# Reshaping a nanobody against a bacterial four-helix bundle

The target, a bacterial four-helix bundle protein: MNSVAYDKAFSFALDIIELYKNLTLKKREYVLSKQILRSGTSIGANIKEGINGQSKKDFLSKISIALKEAEETEYWIELLRYSNYIDDKTSSLLLENCKEIIKILVTTIKTTKMNLKL

The starting binder, a 121-residue nanobody (VHH): QVQLVESGGGLVQAGGSLRLSCAASGRTYGIKAMGWFRQAPGKEREFVAVVRVITGITDYAHSVKGRFTISRDNAKNTVYLQMNSLKPEDTAVYYCAVRAHYYDEGPIIYWGQGTQVTVSS

Here is the predicted structure of the unmutated complex.
Amino acid sequence: MNSVAYDKAFSFALDIIELYKNLTLKKREYVLSKQILRSGTSIGANIKEGINGQSKKDFLSKISIALKEAEETEYWIELLRYSNYIDDKTSSLLLENCKEIIKILVTTIKTTKMNLKL
Amino acid sequence: QVQLVESGGGLVQAGGSLRLSCAASGRTYGIKAMGWFRQAPGKEREFVAVVRVITGITDYAHSVKGRFTISRDNAKNTVYLQMNSLKPEDTAVYYCAVRAHYYDEGPIIYWGQGTQVTVSS
Repeated sequence: MNSVAYDKAFSFALDIIELYKNLTLKKREYVLSKQILRSGTSIGANIKEGINGQSKKDFLSKISIALKEAEETEYWIELLRYSNYIDDKTSSLLLENCKEIIKILVTTIKTTKMNLKL
Repeated sequence: QVQLVESGGGLVQAGGSLRLSCAASGRTYGIKAMGWFRQAPGKEREFVAVVRVITGITDYAHSVKGRFTISRDNAKNTVYLQMNSLKPEDTAVYYCAVRAHYYDEGPIIYWGQGTQVTVSS
């Protein structure tokens, strides 16, 4: 795993935490906000577990979970956008960053699977 | 690293308007806030305006409230400062600033090189 993926996921998690605070304190939205907080902060957590794992199989497993969490987070961003809890500027920025993380994770999984066959 | 490119400064008569721009490039995914500071001759650098990237929440120095508006274009990582009803007291070098936060690094403030704004009476 390159450090860029973890660095991006960490910074994204900080964005998600700021969003969560705004949704709960200013918008009084308590349900979708919890969902996006869990999934959005779990991306980096799973990447970190994978990096610290003891085998390539452990790494692949954790990175695969991180990908699922990123895809789930993309879904919550879209719901918040179309339910008018966040504006287009915020949702576009979050989606761009989330999709970049997804792209990196997909490539990492593909490369790791190839390396395991060697 | 984040690189900042400012534009829009110049000379304007009192009561006039200017629009400053600052484009950020590089590791922009870490930017949490974008803003403007200014420094007049013989004075310390002072806060002018800030916008939070995710929430869009803005804040302004008391001296510019109602006259200046900060805004952001997320597609280009660009922040703007619309300065209306300019006064000679607004004469200063205006600095773009961004606060960014990355893994293993605490909050980092990146500064532009500044753009001169001169308001003549």

The site lies on the target's helices. The binder's CDR1 meets target residues D7, K8, S11, L14 and D15, while CDR2 covers D15, E18, L19, N22, T90 and L94. CDR3 reaches the target's Y6, D7, F10 and L14, and the framework touches its K89. Numbering runs sequentially along each chain and follows no antibody scheme.

Every structure and every change in binding here comes from a prediction model, and none is measured. Each variant is built on, and compared with, the best design so far, which we call the baseline.

## 1. Y103G and G106R

Were the binder to take on Y103G and G106R, both in CDR3, the predicted result would be essentially no change in binding. The Y103 ring packs against the target's Y6 and F10, whereas glycine only grazes D7 and F10. Position 106 makes no lasting contact either way. New contacts may compensate, since binder D104 settles against target F10 and binder T55 hydrogen-bonds to target E18. Neither mutation is kept.

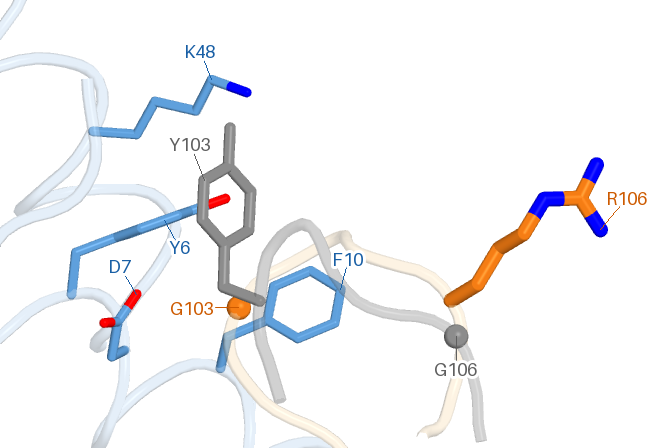
Y103G and G106R beside target residues Y6, D7, F10 and K48, with old side chains gray, new ones orange and the target's residues blue. Here and below, any dashes link polar atoms that lie close in one sampled model; the text goes by what most predictions agree on, which may be fewer bonds.

## 2. T55I

Consider T55I, in CDR2. Relative to the baseline, the predicted affinity is raised. Both side chains lie against the target's E18 and N22, so the partners do not change. Isoleucine keeps threonine's branched shape but replaces the hydroxyl with more hydrocarbon, which probably covers the carbon stems of those polar residues better. T55I enters the baseline.

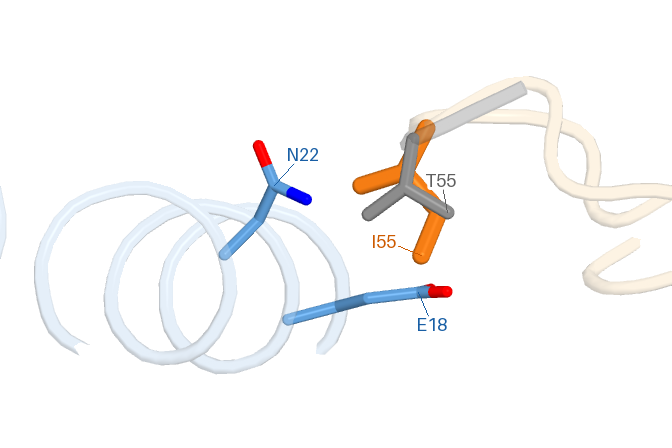
T55I beside target residues E18 and N22.

## 3. I54L and D104K

The variant with I54L in CDR2 and D104K in CDR3 is predicted to be a better binder than the baseline. I54 packs against the target's D15, L93 and L94. Leucine, which branches one carbon farther out, gives up L93 but adds E18, L19 and T90, and the backbone hydrogen bond to T90 survives. Position 104 has no steady partner before or after. Leucine's broader fit is the visible explanation, though the charge reversal could contribute. Both mutations are carried forward.

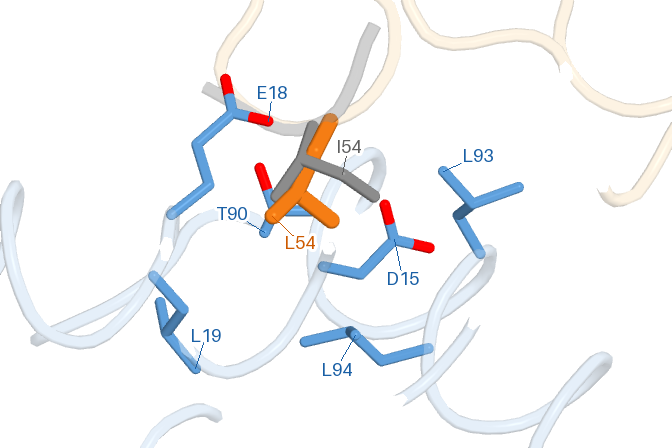
I54L among target residues D15, E18, L19, T90, L93 and L94.

## 4. R52H and Y102I

With R52H in CDR2 and Y102I in CDR3, the computed result is a large loss of binding. R52 forms a salt bridge with the target's E18, and histidine, shorter and mostly neutral, makes no stable contact. Y102 only brushes target F10, and isoleucine loses even that. The backbone hydrogen bond between framework R72 and target K89 also disappears. The salt bridge is the likeliest cause, although the pair cannot be separated. The baseline stands.

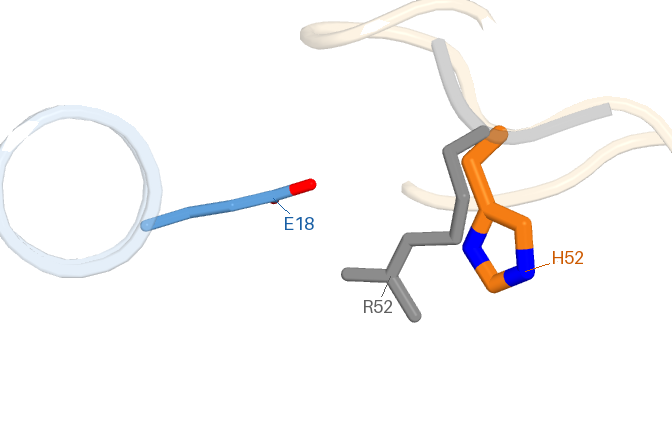
R52H beside target residue E18.

## 5. Y103W

Take Y103W on its own. The modelled affinity is neither appreciably raised nor lowered. Tryptophan lies on the target's Y6 and F10 as tyrosine does, and adds a backbone hydrogen bond to D7. This aromatic patch seems to accommodate a larger ring without rewarding it, and tyrosine stays.

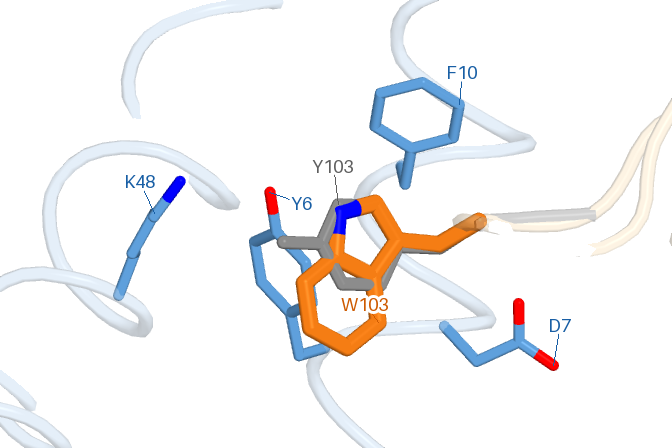
Y103W with target residues Y6, D7, F10 and K48.

## 6. H101I

The H101I variant, altered in CDR3, is expected to bind better than the baseline. In the baseline, histidine just skims the target's S11 and L14, whereas isoleucine packs properly against L14. An aliphatic side chain is a natural partner for leucine, and burying it should cost less than burying a polar imidazole. H101I is kept.

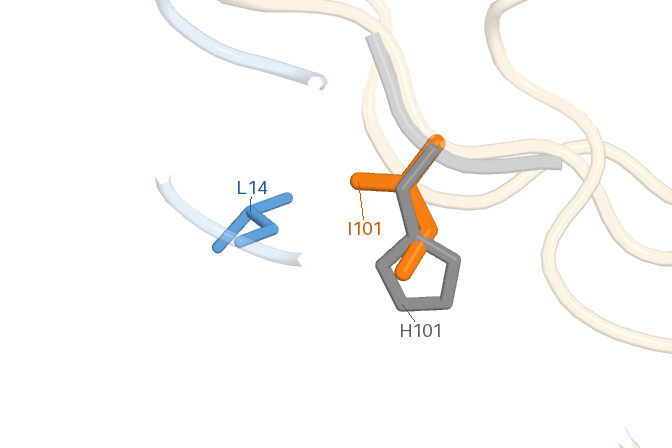
H101I beside target residue L14.

## 7. Y29R

Were the binder to acquire Y29R in CDR1, the prediction would be a loss of binding. Tyrosine lies across the target's D7, K8 and S11. Arginine retains the backbone hydrogen bond to S11 but abandons that packing, reaching instead for a hydrogen bond with target N97 and a salt bridge with E100. It also brings its positive charge close to the target's K8. The new polar links apparently do not repay the loss of the ring, so Y29 remains.

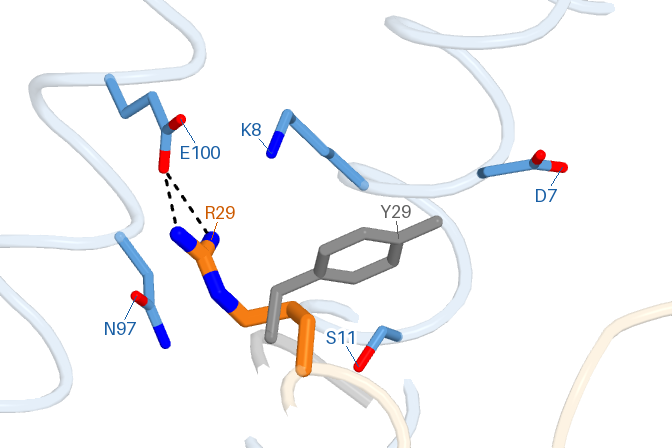
Y29R with target residues D7, K8, S11, N97 and E100.

## 8. Y29F and L54I

Consider Y29F together with L54I. Predicted affinity falls relative to the baseline. Phenylalanine reproduces tyrosine's contacts with the target's D7, K8 and S11. Isoleucine at 54 returns to its narrower footprint, regaining target L93 but losing its packing on E18, L19 and T90. That points toward position 54, without excluding a role for the missing hydroxyl at 29. Neither change is retained.

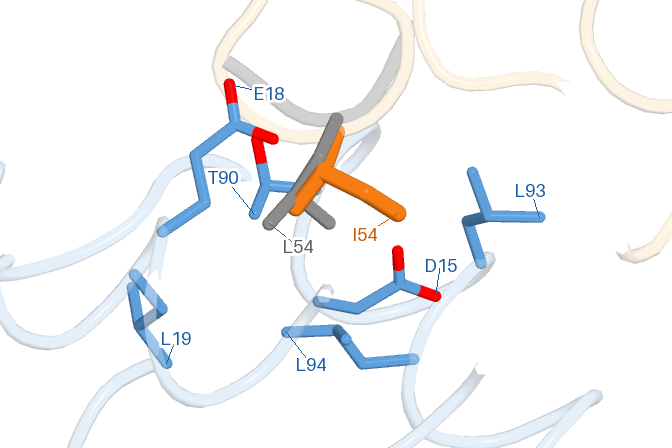
L54I among target residues D15, E18, L19, T90, L93 and L94.

## 9. R27K and L54F

The variant carrying R27K in CDR1 and L54F is computed to be a far worse binder than the baseline. R27 has only a glancing contact with the target's D7 here, and lysine has no steady one. Phenylalanine packs on the same target residues as L54, but the backbone hydrogen bond to T90 is gone. So are binder R72's backbone hydrogen bond to target K89 and binder Y29's packing on target S11. The rigid ring may be nudging the nanobody out of register, though R27K could share the blame. Both are dropped.

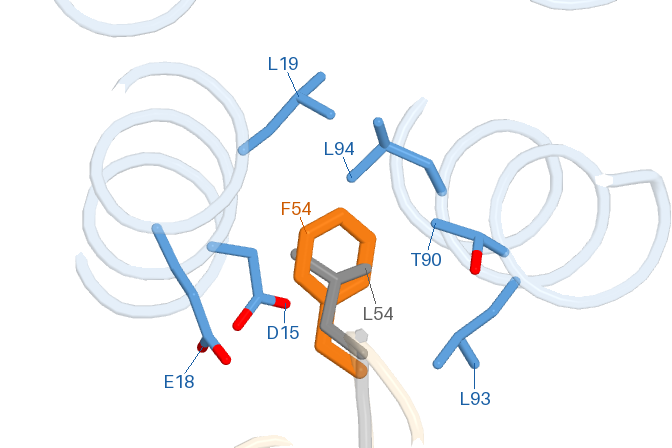
L54F among target residues D15, E18, L19, T90, L93 and L94.

## 10. L54E and Y103N

Introducing L54E and Y103N brings a large predicted loss of binding. The model cannot place this variant with confidence, so we can reason only from the old contacts. Glutamate would put a negative charge between the target's acidic D15 and E18 and against its L19 and L94, risking both repulsion and charge burial. Asparagine removes the ring that rests on target Y6 and F10 and now hydrogen-bonds to K48. Since variant 1 tolerates losing that ring, L54E is the stronger suspect. The baseline is unchanged.

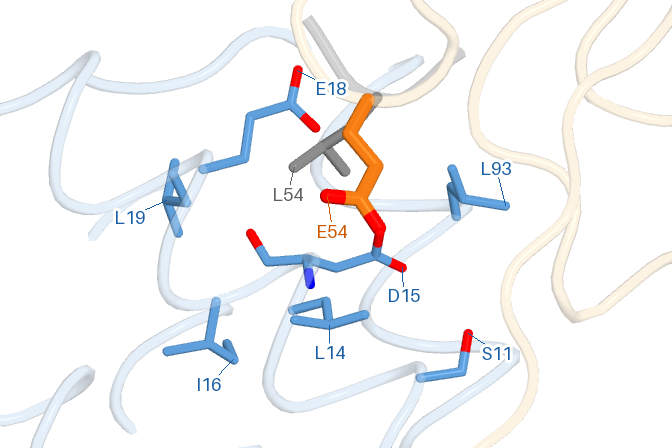
L54E, with the variant laid onto the earlier design's pose, among target residues S11, L14, D15, I16, E18, L19 and L93.

## 11. Y103W

Now take Y103W again, this time with I101 in place. The expected affinity is about level with the baseline. Tryptophan keeps the packing on the target's Y6 and F10 but lacks the hydrogen bond to K48. Binder L54 and N74 pick up target L93, while binder Y29 slips off target S11. These shifts seem to cancel, and tyrosine is retained.

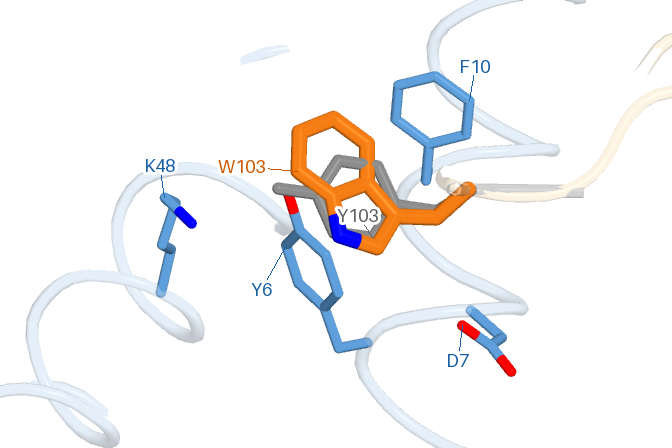
Y103W with target residues Y6, D7, F10 and K48.

## 12. E105R

The E105R variant, in CDR3, is predicted to be about as good a binder as the baseline. Neither side chain holds a contact with the target, so the reversed charge presumably has little to act on. E105 stays.

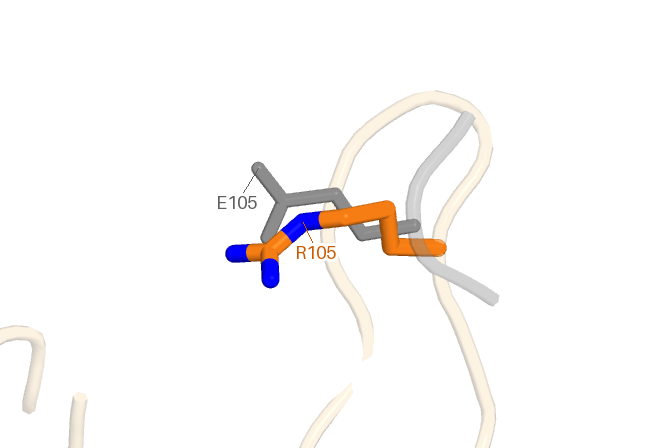
E105R, with no target residue close enough to be drawn.

## 13. Y29R and Y103F

Were the binder to take on Y29R and Y103F, the modelled result would be a large loss of binding. Arginine again gives up the packing on the target's D7, K8 and S11, now forming salt bridges with E96 and E100 and a hydrogen bond with N97. Phenylalanine stays on target Y6 and F10 but cannot hydrogen-bond to K48. Y29R is already unfavorable alone, and tryptophan at 103 sheds the K48 bond at no net cost, so the contacts do not fully explain the steeper drop. Neither mutation is kept.

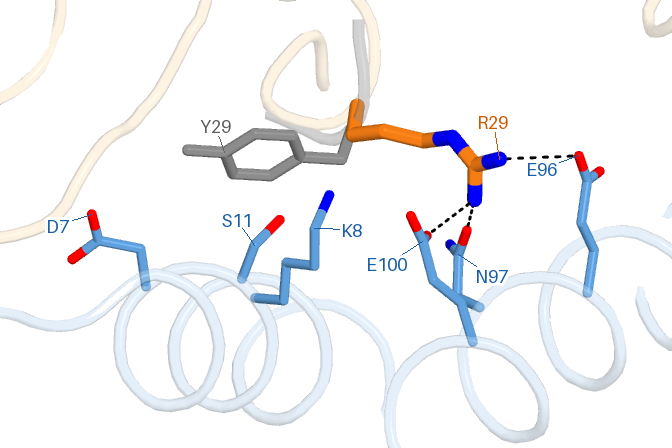
Y29R with target residues D7, K8, S11, E96, N97 and E100.

## 14. G30S and R99E

Consider G30S in CDR1 with R99E in CDR3. The computed affinity rises above the baseline. The contacts do not account for this: position 30 grazes the target's S11 before and after, position 99 has no regular partner, and binder Y29 even loses its packing on S11. Serine might restrain the loop, or the charge reversal might act at a distance, but both ideas are conjecture. The two mutations join the baseline together.

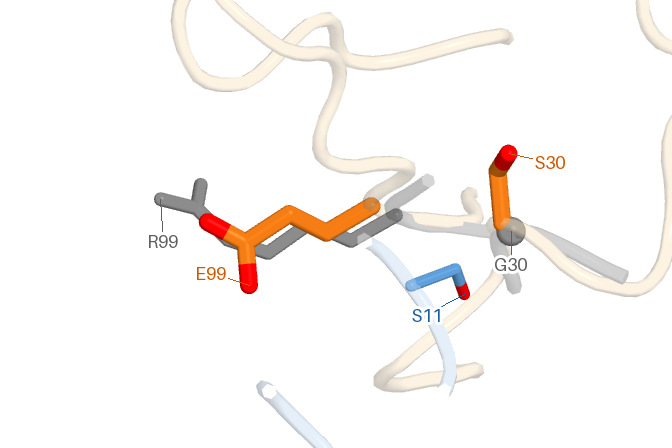
G30S and R99E, shown with target residue S11.

## 15. I55Y

The I55Y variant is expected to be a worse binder than the baseline. Tyrosine retains isoleucine's packing on the target's E18, L19 and N22 and extends to T90, while binder R72 is no longer close to the like charge of target K89. Neither change looks harmful, so the contacts leave the loss unexplained. Perhaps a compact aliphatic group simply fits this surface better than a long, flat ring. I55 remains.

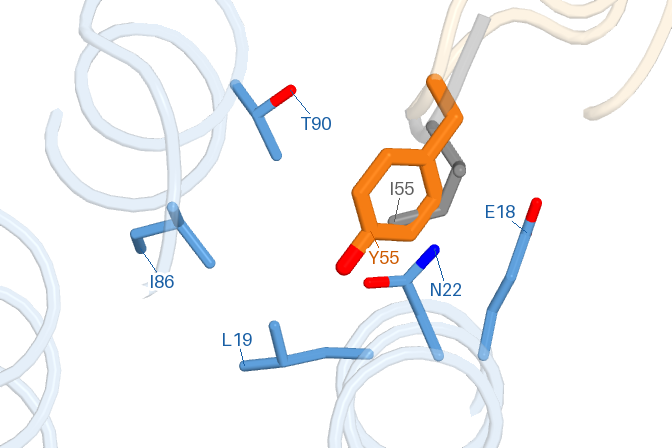
I55Y with target residues E18, L19, N22, I86 and T90.

## 16. L54I and Y103G

Combining L54I with Y103G gives a predicted loss of binding. Isoleucine again holds the target's D15, L93 and L94 but gives up packing on E18, L19 and T90. Glycine surrenders target Y6 and K48 and hardly reaches F10. The like-charge approach of binder R72 to target K89 also goes. Given that variant 1 tolerates Y103G, and variant 8 also declines with L54I, position 54 is the more probable cause. Both are set aside.

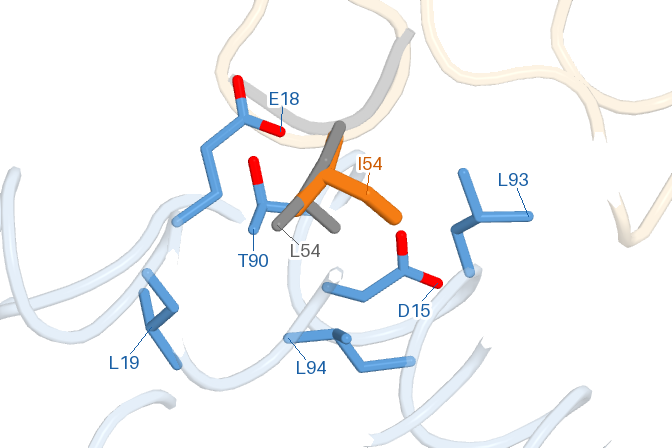
L54I among target residues D15, E18, L19, T90, L93 and L94.

## 17. K32F and I55V

Take K32F in CDR1 together with I55V. Predicted affinity is greatly lowered, and no reliable pose emerges. In the baseline, K32 hydrogen-bonds to both the side chain and backbone of the target's S11, lays its carbon stem on L14 and forms a salt bridge with D15. Phenylalanine can supply none of the polar interactions. Valine shortens the side chain covering target E18, L19 and N22, a milder change, so K32F is the likelier cause, though it is not tested alone. The baseline holds.

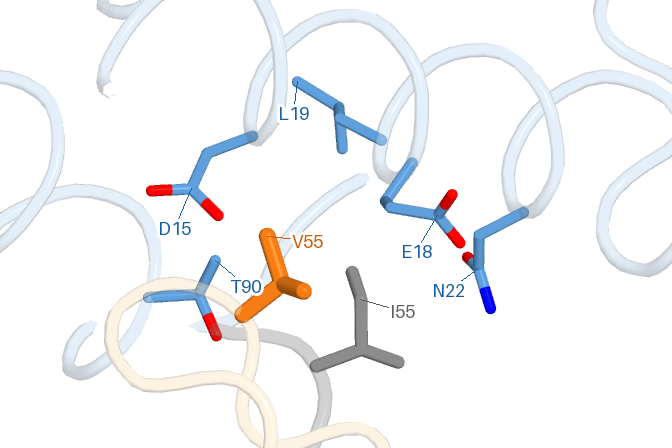
I55V with target residues D15, E18, L19, N22 and T90.

## The resulting design

The best design is variant 14, which carries G30S, I54L, T55I, R99E, H101I and D104K. It is predicted to bind far better than the starting nanobody, and its interface is modelled with confidence.

Its sequence: QVQLVESGGGLVQAGGSLRLSCAASGRTYSIKAMGWFRQAPGKEREFVAVVRVLIGITDYAHSVKGRFTISRDNAKNTVYLQMNSLKPEDTAVYYCAVEAIYYKEGPIIYWGQGTQVTVSS

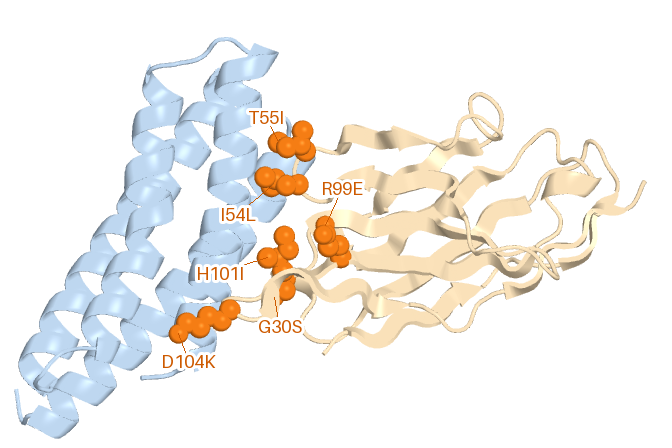
The whole final complex, with the target pale blue, the binder pale orange and the side chains that differ from the start as orange spheres.

## What this target wants from a binder

The predictions favor compact aliphatic side chains supported by well-placed positive charges. Leucine at binder position 54 spans the target's D15, E18, L19, T90, L93 and L94. Isoleucine at 55 covers target E18, L19 and N22, and isoleucine at 101 meets target L14. The binder's K32 and R52 pair with the target's D15 and E18 and appear worth preserving, although each is only ever changed alongside another residue. Binder R27 adds a less consistent salt bridge to target D7.

The model also favors keeping tyrosine at binder position 29, against target D7 and K8. Position 103 is more forgiving, with tyrosine and tryptophan doing about equally well on target Y6 and F10. S30, E99 and K104 arrive in favorable pairs of mutations but have no clear interface role.

The changes the predictions disfavor are arginine at 29, tyrosine at 55 and, on the evidence of paired mutations, isoleucine, phenylalanine or glutamate at 54. On this surface, a larger side chain or an extra salt bridge is no guarantee of better predicted binding.